The starting design is a 66-residue minibinder whose two helices lie across the strands of its target, a DUF1707 domain-containing protein from Streptomyces.

Target: MADEQDVPTERGLLRVSDAEREAAAGRLQAAVGEGRLSLEELDRRVAALYAARTRGEMEAVTADLPVEATPKSLRIHRVKSLSRIDGRWQVPAVLTVDCYDALVRLDFRQAAFVHPEVRIELSATKSLLRLRLPPGAVVDANGLVFHKAFVRNRVRPAKGVPGGARFVVTGQLVKGMLILR

Starting design: SDAEAAMQAFIEAFMDAMEELVDEYDEIAAEAEDGDDDDSRRRKQLLYLKIRFLMDIFYKIIFGNQ

Predicted structure:
């Protein structure tokens, strides 16, 4: 029984996740270290970033920065909740998903890939996870351990399409489902 | 064996049904583009609880009450 509301009050394709906001903050900090932004400008942009409610507003804050400032890792932690990441989000090299009794959807079809390989480290219990992968993606889930869980992998190499991002899925899935498509 | 094939067919059908429920959830979220209203939030909550309930029943059928 969910006895507290931990579900965001508003949801939609225009909303920014906490993880996306944290990643953008990292890009701003890196830009200061690279001499692209002053500390005064960083302060203003961080304030704008945390006031942004839509992806368009967030992307405008970092639009003039190089994509190589994308953070190396992202952690998603969800309990008794519903989560969605989709649209033009920045995909880190390592994505850690730790969830319990949750519905998690990650849609990579419009995402920005800076790294040729994306490692997805799962620690999921009583959860349903669906990953939507772009055309040409290759998935290696040999490192994923299942206990009372099911994996459906409908990802196929696209003939005639140059190699896309490589996804390596590891960790464990207990009493849940993983759908890769 | 026939029993193993029947069990695999059941698991595949259940996963098809779950994927359809997730797609239904996505459709509700897309319809709320101007913001969440009470009806959309209630529908998503009920669908989420249905998914959880069905998963629990499925695991009890396949693995027993554990």
């Amino acid at each position: 029984m969910a006895d507290e509301q931990d579900v965001p009050t508003e949801r939609g394709l225009l909303r920014v996740s906490d993880a996306e906001r944290e990643a953008a903050a990292g890009r701003l900090q890196a830009a200061v270290g690279e001499g692209r932004l002053s500390l005064e400008e960083l302060d203003r942009r961080v304030a704008a970033l945390y006031a942004a409610r839509t992806r368009g507003e967030m992307e405008a804050v970092t639009a003039d920065l190089p994509v190589e400032a994308t953070p190396k890792s992202l952690r998603i932690h969800r309990v008794k909740s519903l989560s969605r990441i989709d649209g033009r989000w920045q995909v880190p090299a390592v994505l850690t998903v730790d969830c319990y009794d949750a519905l998690v959807r990650l849609d990579f079809r419009q995402a920005a890939f800076v790294h040729p390989e994306v490692r997805i480290e799962l620690s999921a219990t009583k959860s349903l996870l669906r990953l939507r992968l772009p055309p040409g993606a290759v998935v290696d889930a040999n490192g994923l351990v299942f206990h009372k869980a099911f994996v459906r992998n409908r990802v196929r190499p696209a003939k005639g399409v140059p190699g896309g991002a490589r996804f390596v899925v590891t960790g464990q899935l207990v009493k849940g489902m993983l759908i890769l498509r | 064996s026939d029993a193993e094939a029947a069990m695999q067919a059941f698991i595949e059908a259940f996963m098809d049904a779950m994927e359809e429920l997730v797609d239904e959830y996505d459709e509700i979220a897309a319809e709320a583009e101007d913001g969440d209203d009470d009806d959309s939030r209630r529908r998503k909550q009920l669908l989420y609880l249905k998914i959880r309930f069905l998963m629990d029943i499925f695991y009890k059928i396949i693995f027993g009450n554990q």

Every structure here is modeled, and every verdict on binding is a prediction drawn from those models, not a measurement.

Below, residues numbered up to 66 are the binder's, and higher numbers are the target's. Helix 1 lays Ile11, Met15, Met18, Val22 and Tyr25 along a hydrophobic strip running from Phe150 past Met177 and Leu128 to Leu82, while its acidic residues pair with a bordering row of target arginines. Helix 2 adds Tyr48, Met55, Phe58, Tyr59 and Phe63, plus a salt bridge from Arg52 to Asp101.

## Mutant 1

What does D23Y+F58Y do to the starting design?

Result: Predicted affinity is about unchanged, and neither mutation is kept. Tyr23 gives up salt bridges to Arg130 and Arg132, and Tyr58 leaves Phe150. The binder's Phe14 and Ile62 now meet that ring, which may compensate.

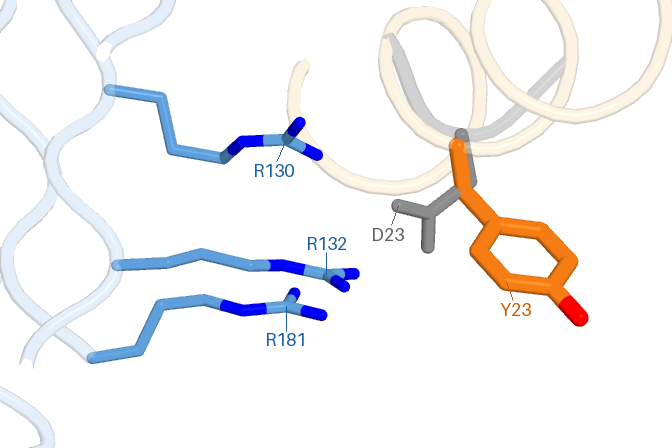
D23Y near Arg130 and Arg132, with the old side chain gray, the new one orange and target residues blue. Dashes in these pictures mark polar contacts in a single prediction; the discussion ignores those that don't recur across predictions.

## Mutant 2

How does R52N+F63I fare?

Result: It is predicted to bind worse and is dropped. Its placement is too uncertain to read contacts from. Plausibly, neutral asparagine cannot replace the salt bridge to Asp101, or isoleucine covers Lys148 and Phe150 less well than a ring.

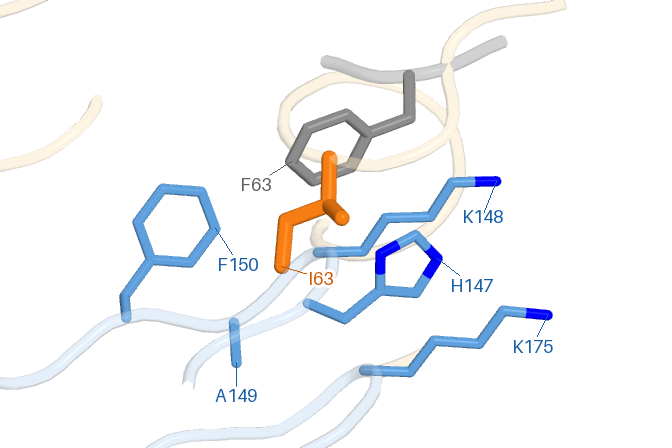
F63I near Lys148 and Phe150, with the mutant overlaid on the earlier pose.

## Mutant 3

What follows from E19Q+F63Y?

Result: The prediction hardly moves, so the starting design stays. Gln19 loses salt bridges to Arg152, Arg154 and Arg181 but rests against Ile179 and Arg181, while Tyr63 keeps Lys148 and leaves Phe150. A new hydrogen bond from Tyr59 to the Lys148 backbone may offset the losses.

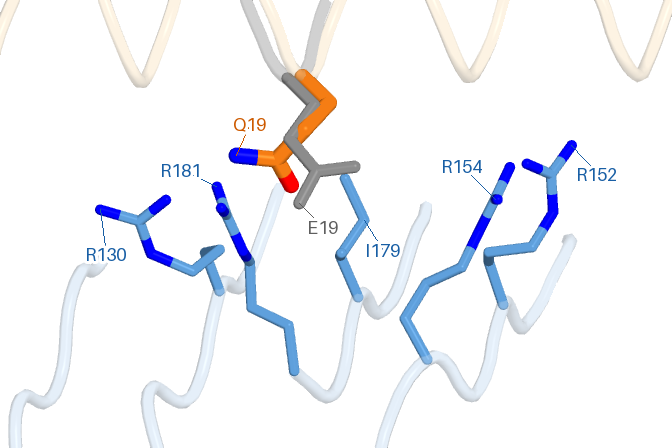
E19Q beside Arg152, Arg154, Ile179 and Arg181.

## Mutant 4

Where does M15F+M55L+Q66N land?

Result: It comes out about level in the prediction and is not kept. The larger Phe15 adds contact with Val151 and Ile179, and Leu55 shifts to Ser127 and Met177. Asn66 loses a hydrogen bond to Lys175 and the salt bridges to Arg154 disappear, so gains and losses may cancel.

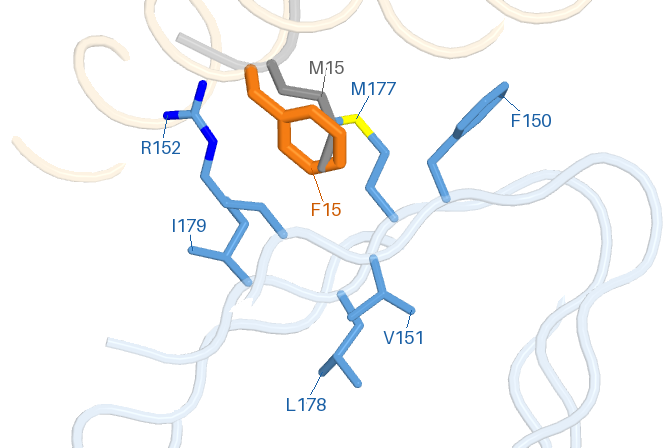
M15F among Phe150, Val151, Met177 and Ile179.

## Mutant 5

How does D16S+A32G+F58Q compare?

Result: Predicted binding is much the same, and the starting design stands. Ser16 trades salt bridges with Arg152 and Arg154 for a hydrogen bond to Arg152, Gly32 sits off the interface, and Gln58 only grazes Phe150. Again, Phe58 appears dispensable.

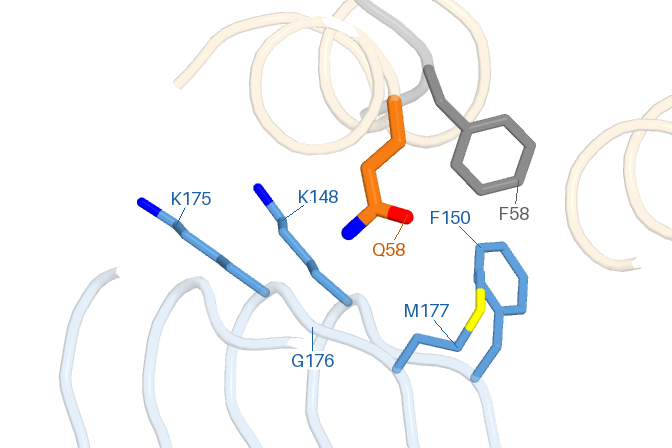
F58Q near Lys148, Phe150 and Lys175.

## Mutant 6

What is the effect of E12Q+A30D?

Result: Predicted affinity rises, making this the best design so far. Gln12 holds Arg152 through hydrogen bonds without a salt bridge. Where Ala30 had no lasting contact, Asp30 pairs with Arg84, as Asp26 now does too. Engaging this arginine may outweigh repulsion from nearby Asp86, though neither mutation is tested alone.

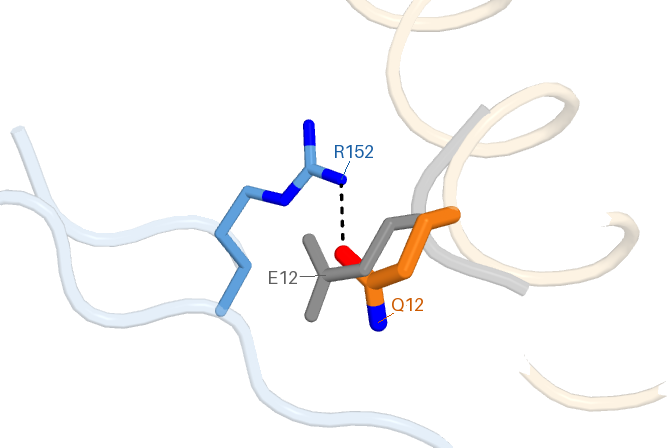
E12Q beside Arg152.

## Mutant 7

How does M15L+E19V compare with the best design so far?

Result: It comes out behind in the prediction and is discarded. Leu15 keeps Phe150 and Met177 but loses Arg152, and Val19 touches Arg154 and Ile179 without salt bridges. Mutant 3 tolerates a neutral residue at 19, so lost charge alone is an unlikely cause. Looser packing or valine's poor fit to helices may contribute.

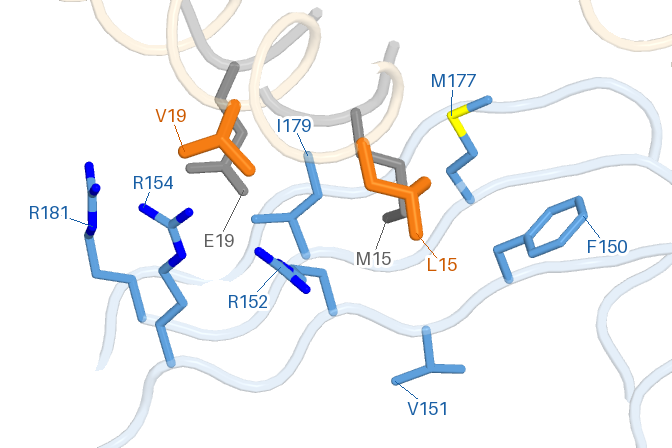
M15L+E19V facing Phe150, Arg152, Arg154 and Ile179.

## Mutant 8

What happens with E19D+E33R?

Result: Predicted affinity rises sharply, and both mutations carry forward. The shorter Asp19 pairs with Arg130 instead of Arg152 while retaining Arg154 and Arg181. Arg33 forms a salt bridge to Asp86 where Glu33 had no regular partner, although it approaches the positive Arg84. Either new pairing could underlie the gain.

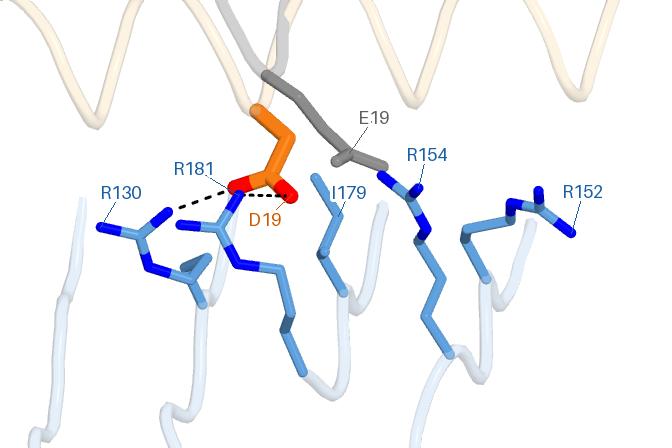
E19D among Arg130, Arg152, Arg154 and Arg181.

## Mutant 9

What does the calculation make of M15F+D26F+G35N?

Result: It is favored by the calculation and becomes the best design so far. The binder repositions, with Phe15 settling on Leu128, Gly176 and Met177, and Gln8 and Gln12 covering Phe150. Phe26 exchanges arginine salt bridges for packing along Leu82, Ser83 and Arg84, while Asn35 stays clear of the target. Since M15F brings no net gain in mutant 4, any benefit from it may depend on Phe26 or the new pose.

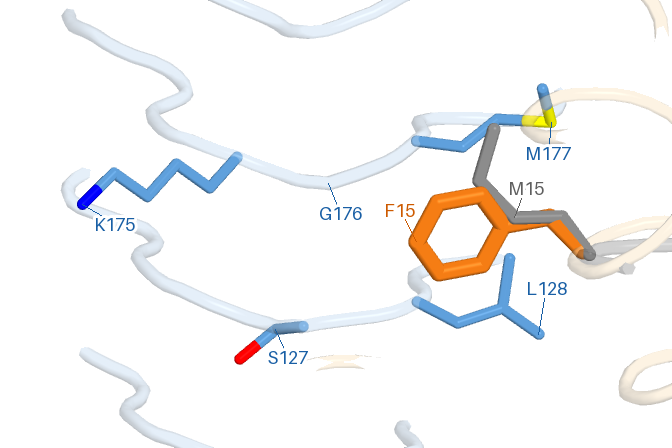
M15F near Leu128, Gly176 and Met177, with the old binder overlaid on the new pose.

## Mutant 10

How does R52K+M55F perform?

Result: Predicted affinity falls, so neither mutation stays. Lys52 preserves the bonds to Asp101, and Phe55 reaches beyond Leu103 to Lys126 and Ser127. However, Ile51 leaves Leu103, and Tyr59 and Gln66 lose their hydrogen bonds to Lys175, suggesting that the bulky ring disturbs the seating of helix 2.

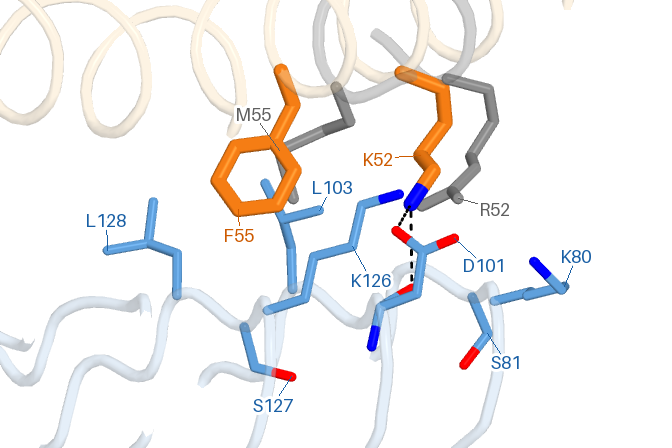
R52K+M55F near Asp101, Leu103 and Lys126.

## Mutant 11

What comes of D23K+R33K+Y48L?

Result: This mutant is predicted to bind far worse and is dropped. Lys23 forfeits salt bridges to Arg105 and Arg130, Lys33 finds no partner, and Leu48 still touches Leu82. The binder shifts, taking Gln8 and Gln12 off Phe150. Neutral tyrosine at 23 is tolerated in mutant 1, so repulsion between lysine and the arginines is a plausible contributor.

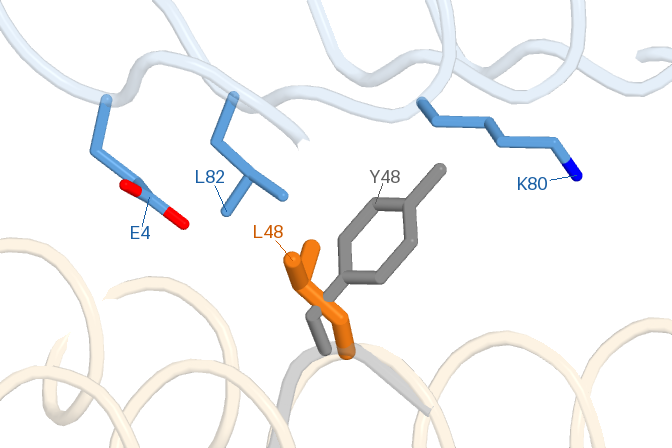
Y48L near Lys80 and Leu82, with the old binder overlaid on the new pose.

## Mutant 12

Where does D38E+Y48F stand?

Result: The calculation shows little difference, and the best design so far is retained. Position 38 remains off the interface, and Phe48 meets Leu82 as tyrosine does, although Gln66 loses its bond to Lys175. The tyrosine hydroxyl seems unnecessary in this pose.

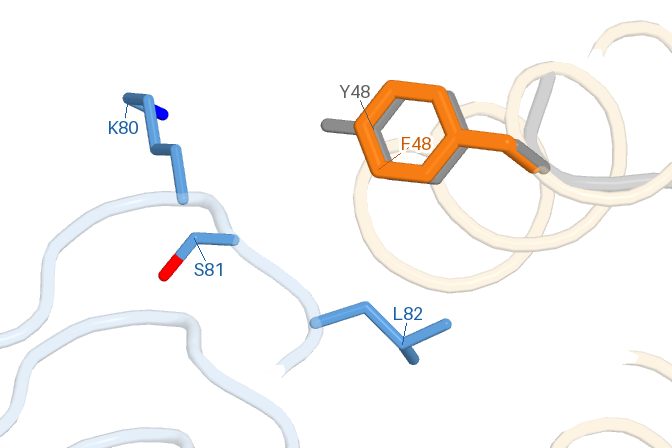
Y48F beside Ser81 and Leu82.

## Mutant 13

What does F26I+M55L do?

Result: It is strongly disfavored by the calculation and is set aside. No reliable binding arrangement emerges, so the new contacts are unknown. Because mutant 4 tolerates M55L, albeit in the earlier pose, suspicion falls on Ile26, whose branched side chain may not span Leu82, Ser83 and Arg84 as the flat ring does.

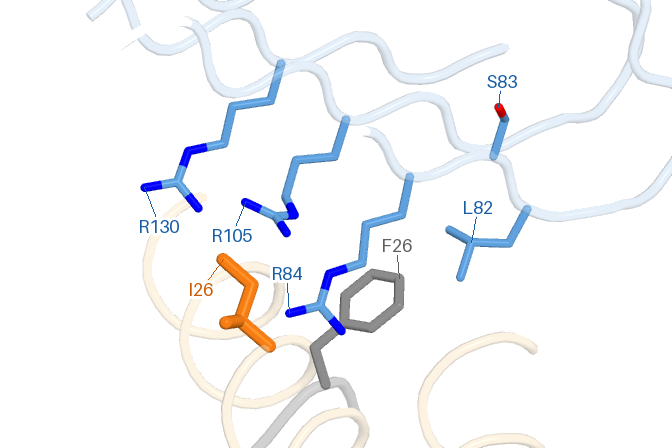
F26I near Leu82, Ser83 and Arg84.

## Mutant 14

How does F15Q+D19E turn out?

Result: Predicted affinity falls steeply, and the pair is rejected. Polar Gln15 leaves Leu128 and Gly176, lying against Arg152 and Met177 as the binder moves. The longer Glu19 keeps Arg130 but loses Arg105. Both poorer hydrophobic cover and altered charge pairing may matter.

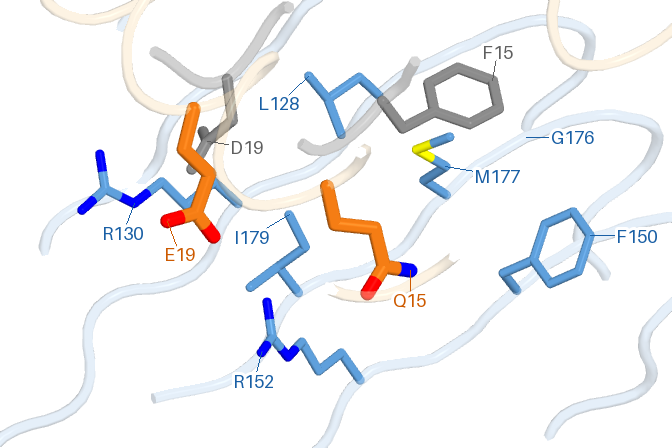
F15Q+D19E near Leu128, Arg130, Arg152 and Met177.

## Mutant 15

What is the outcome of F15L+F63Y?

Result: It comes out far behind in the prediction and is not kept. Leu15 abandons the ring's site for Arg152 and Ile179, and Gln8 and Gln12 lose Phe150. Tyr63 leaves Lys175 and hydrogen bonds to the Ala149 backbone. With F63Y tolerated in mutant 3, the likelier cause is Leu15, suggesting that hydrophobicity alone is insufficient there.

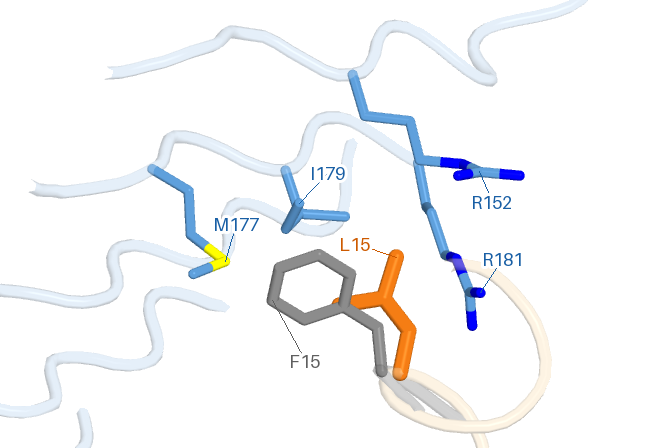
F15L near Arg152, Met177 and Ile179, with the old binder overlaid on the new pose.

## Mutant 16

How does the design respond to D19E+V22Q?

Result: It is predicted to bind worse, so both mutations are dropped. Glu19 gains Arg154 and Arg181 but again loses Arg105. Gln22 hydrogen bonds to Arg130, yet also leaves Arg105 and puts a polar side chain against Leu82 and Leu103. Where polar contacts form seems to matter more than simply adding them.

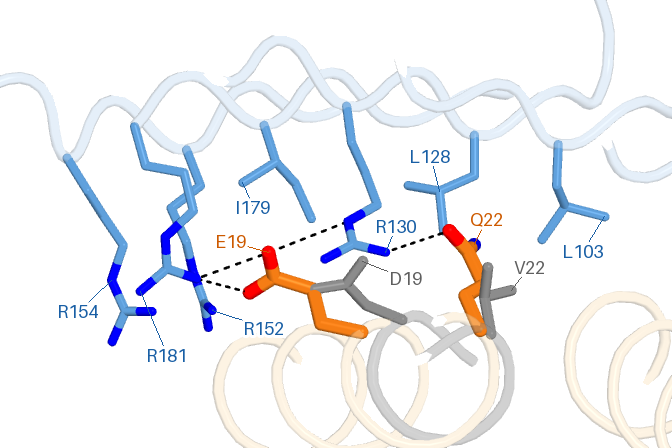
D19E+V22Q near Leu103, Arg130, Arg154 and Arg181.

## What this target wants

The best design overall is mutant 9, carrying E12Q+M15F+E19D+D26F+A30D+E33R+G35N. Its interface is modeled with confidence, and it is predicted to bind far better than the start.

Final design: SDAEAAMQAFIQAFFDAMDELVDEYFEIADEARDNDDDDSRRRKQLLYLKIRFLMDIFYKIIFGNQ

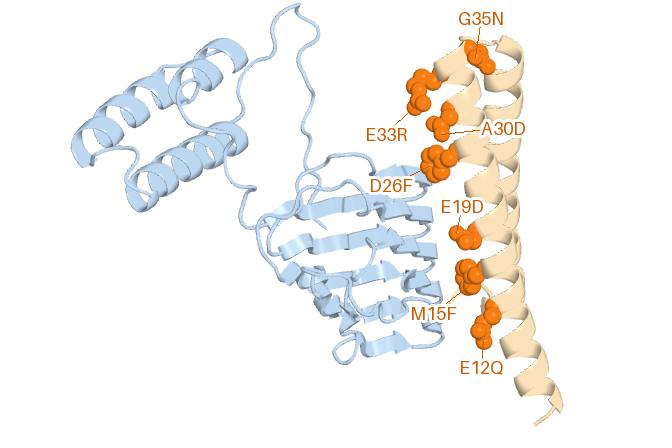
The final complex, with the target pale blue, the binder pale orange and side chains that differ from the start as orange spheres.

The predictions favor a binder that covers the hydrophobic strip and offers acids to the bordering arginines, though individual roles are inferred because the mutations always come in groups. On helix 1, they favor aromatic rings at 15, over Leu128, Gly176 and Met177, and at 26, over Leu82 to Arg84, with nonpolar Val22 between them. Short acids fit alongside: Asp19 and Asp23 at Arg105 and Arg130, and Asp30 at Arg84.

On helix 2, the favored arrangement has tyrosine or phenylalanine at 48 against Leu82, Arg52 at Asp101, flexible Met55 on Leu103, and rings at 59 and 63 near Lys175. Positions 16, 38 and 58 appear more forgiving. The calculations suggest avoiding leucine or glutamine at 15, isoleucine at 26, valine or a return to glutamate at 19, a polar residue at 22, positive charge at 23 and extra bulk at 55.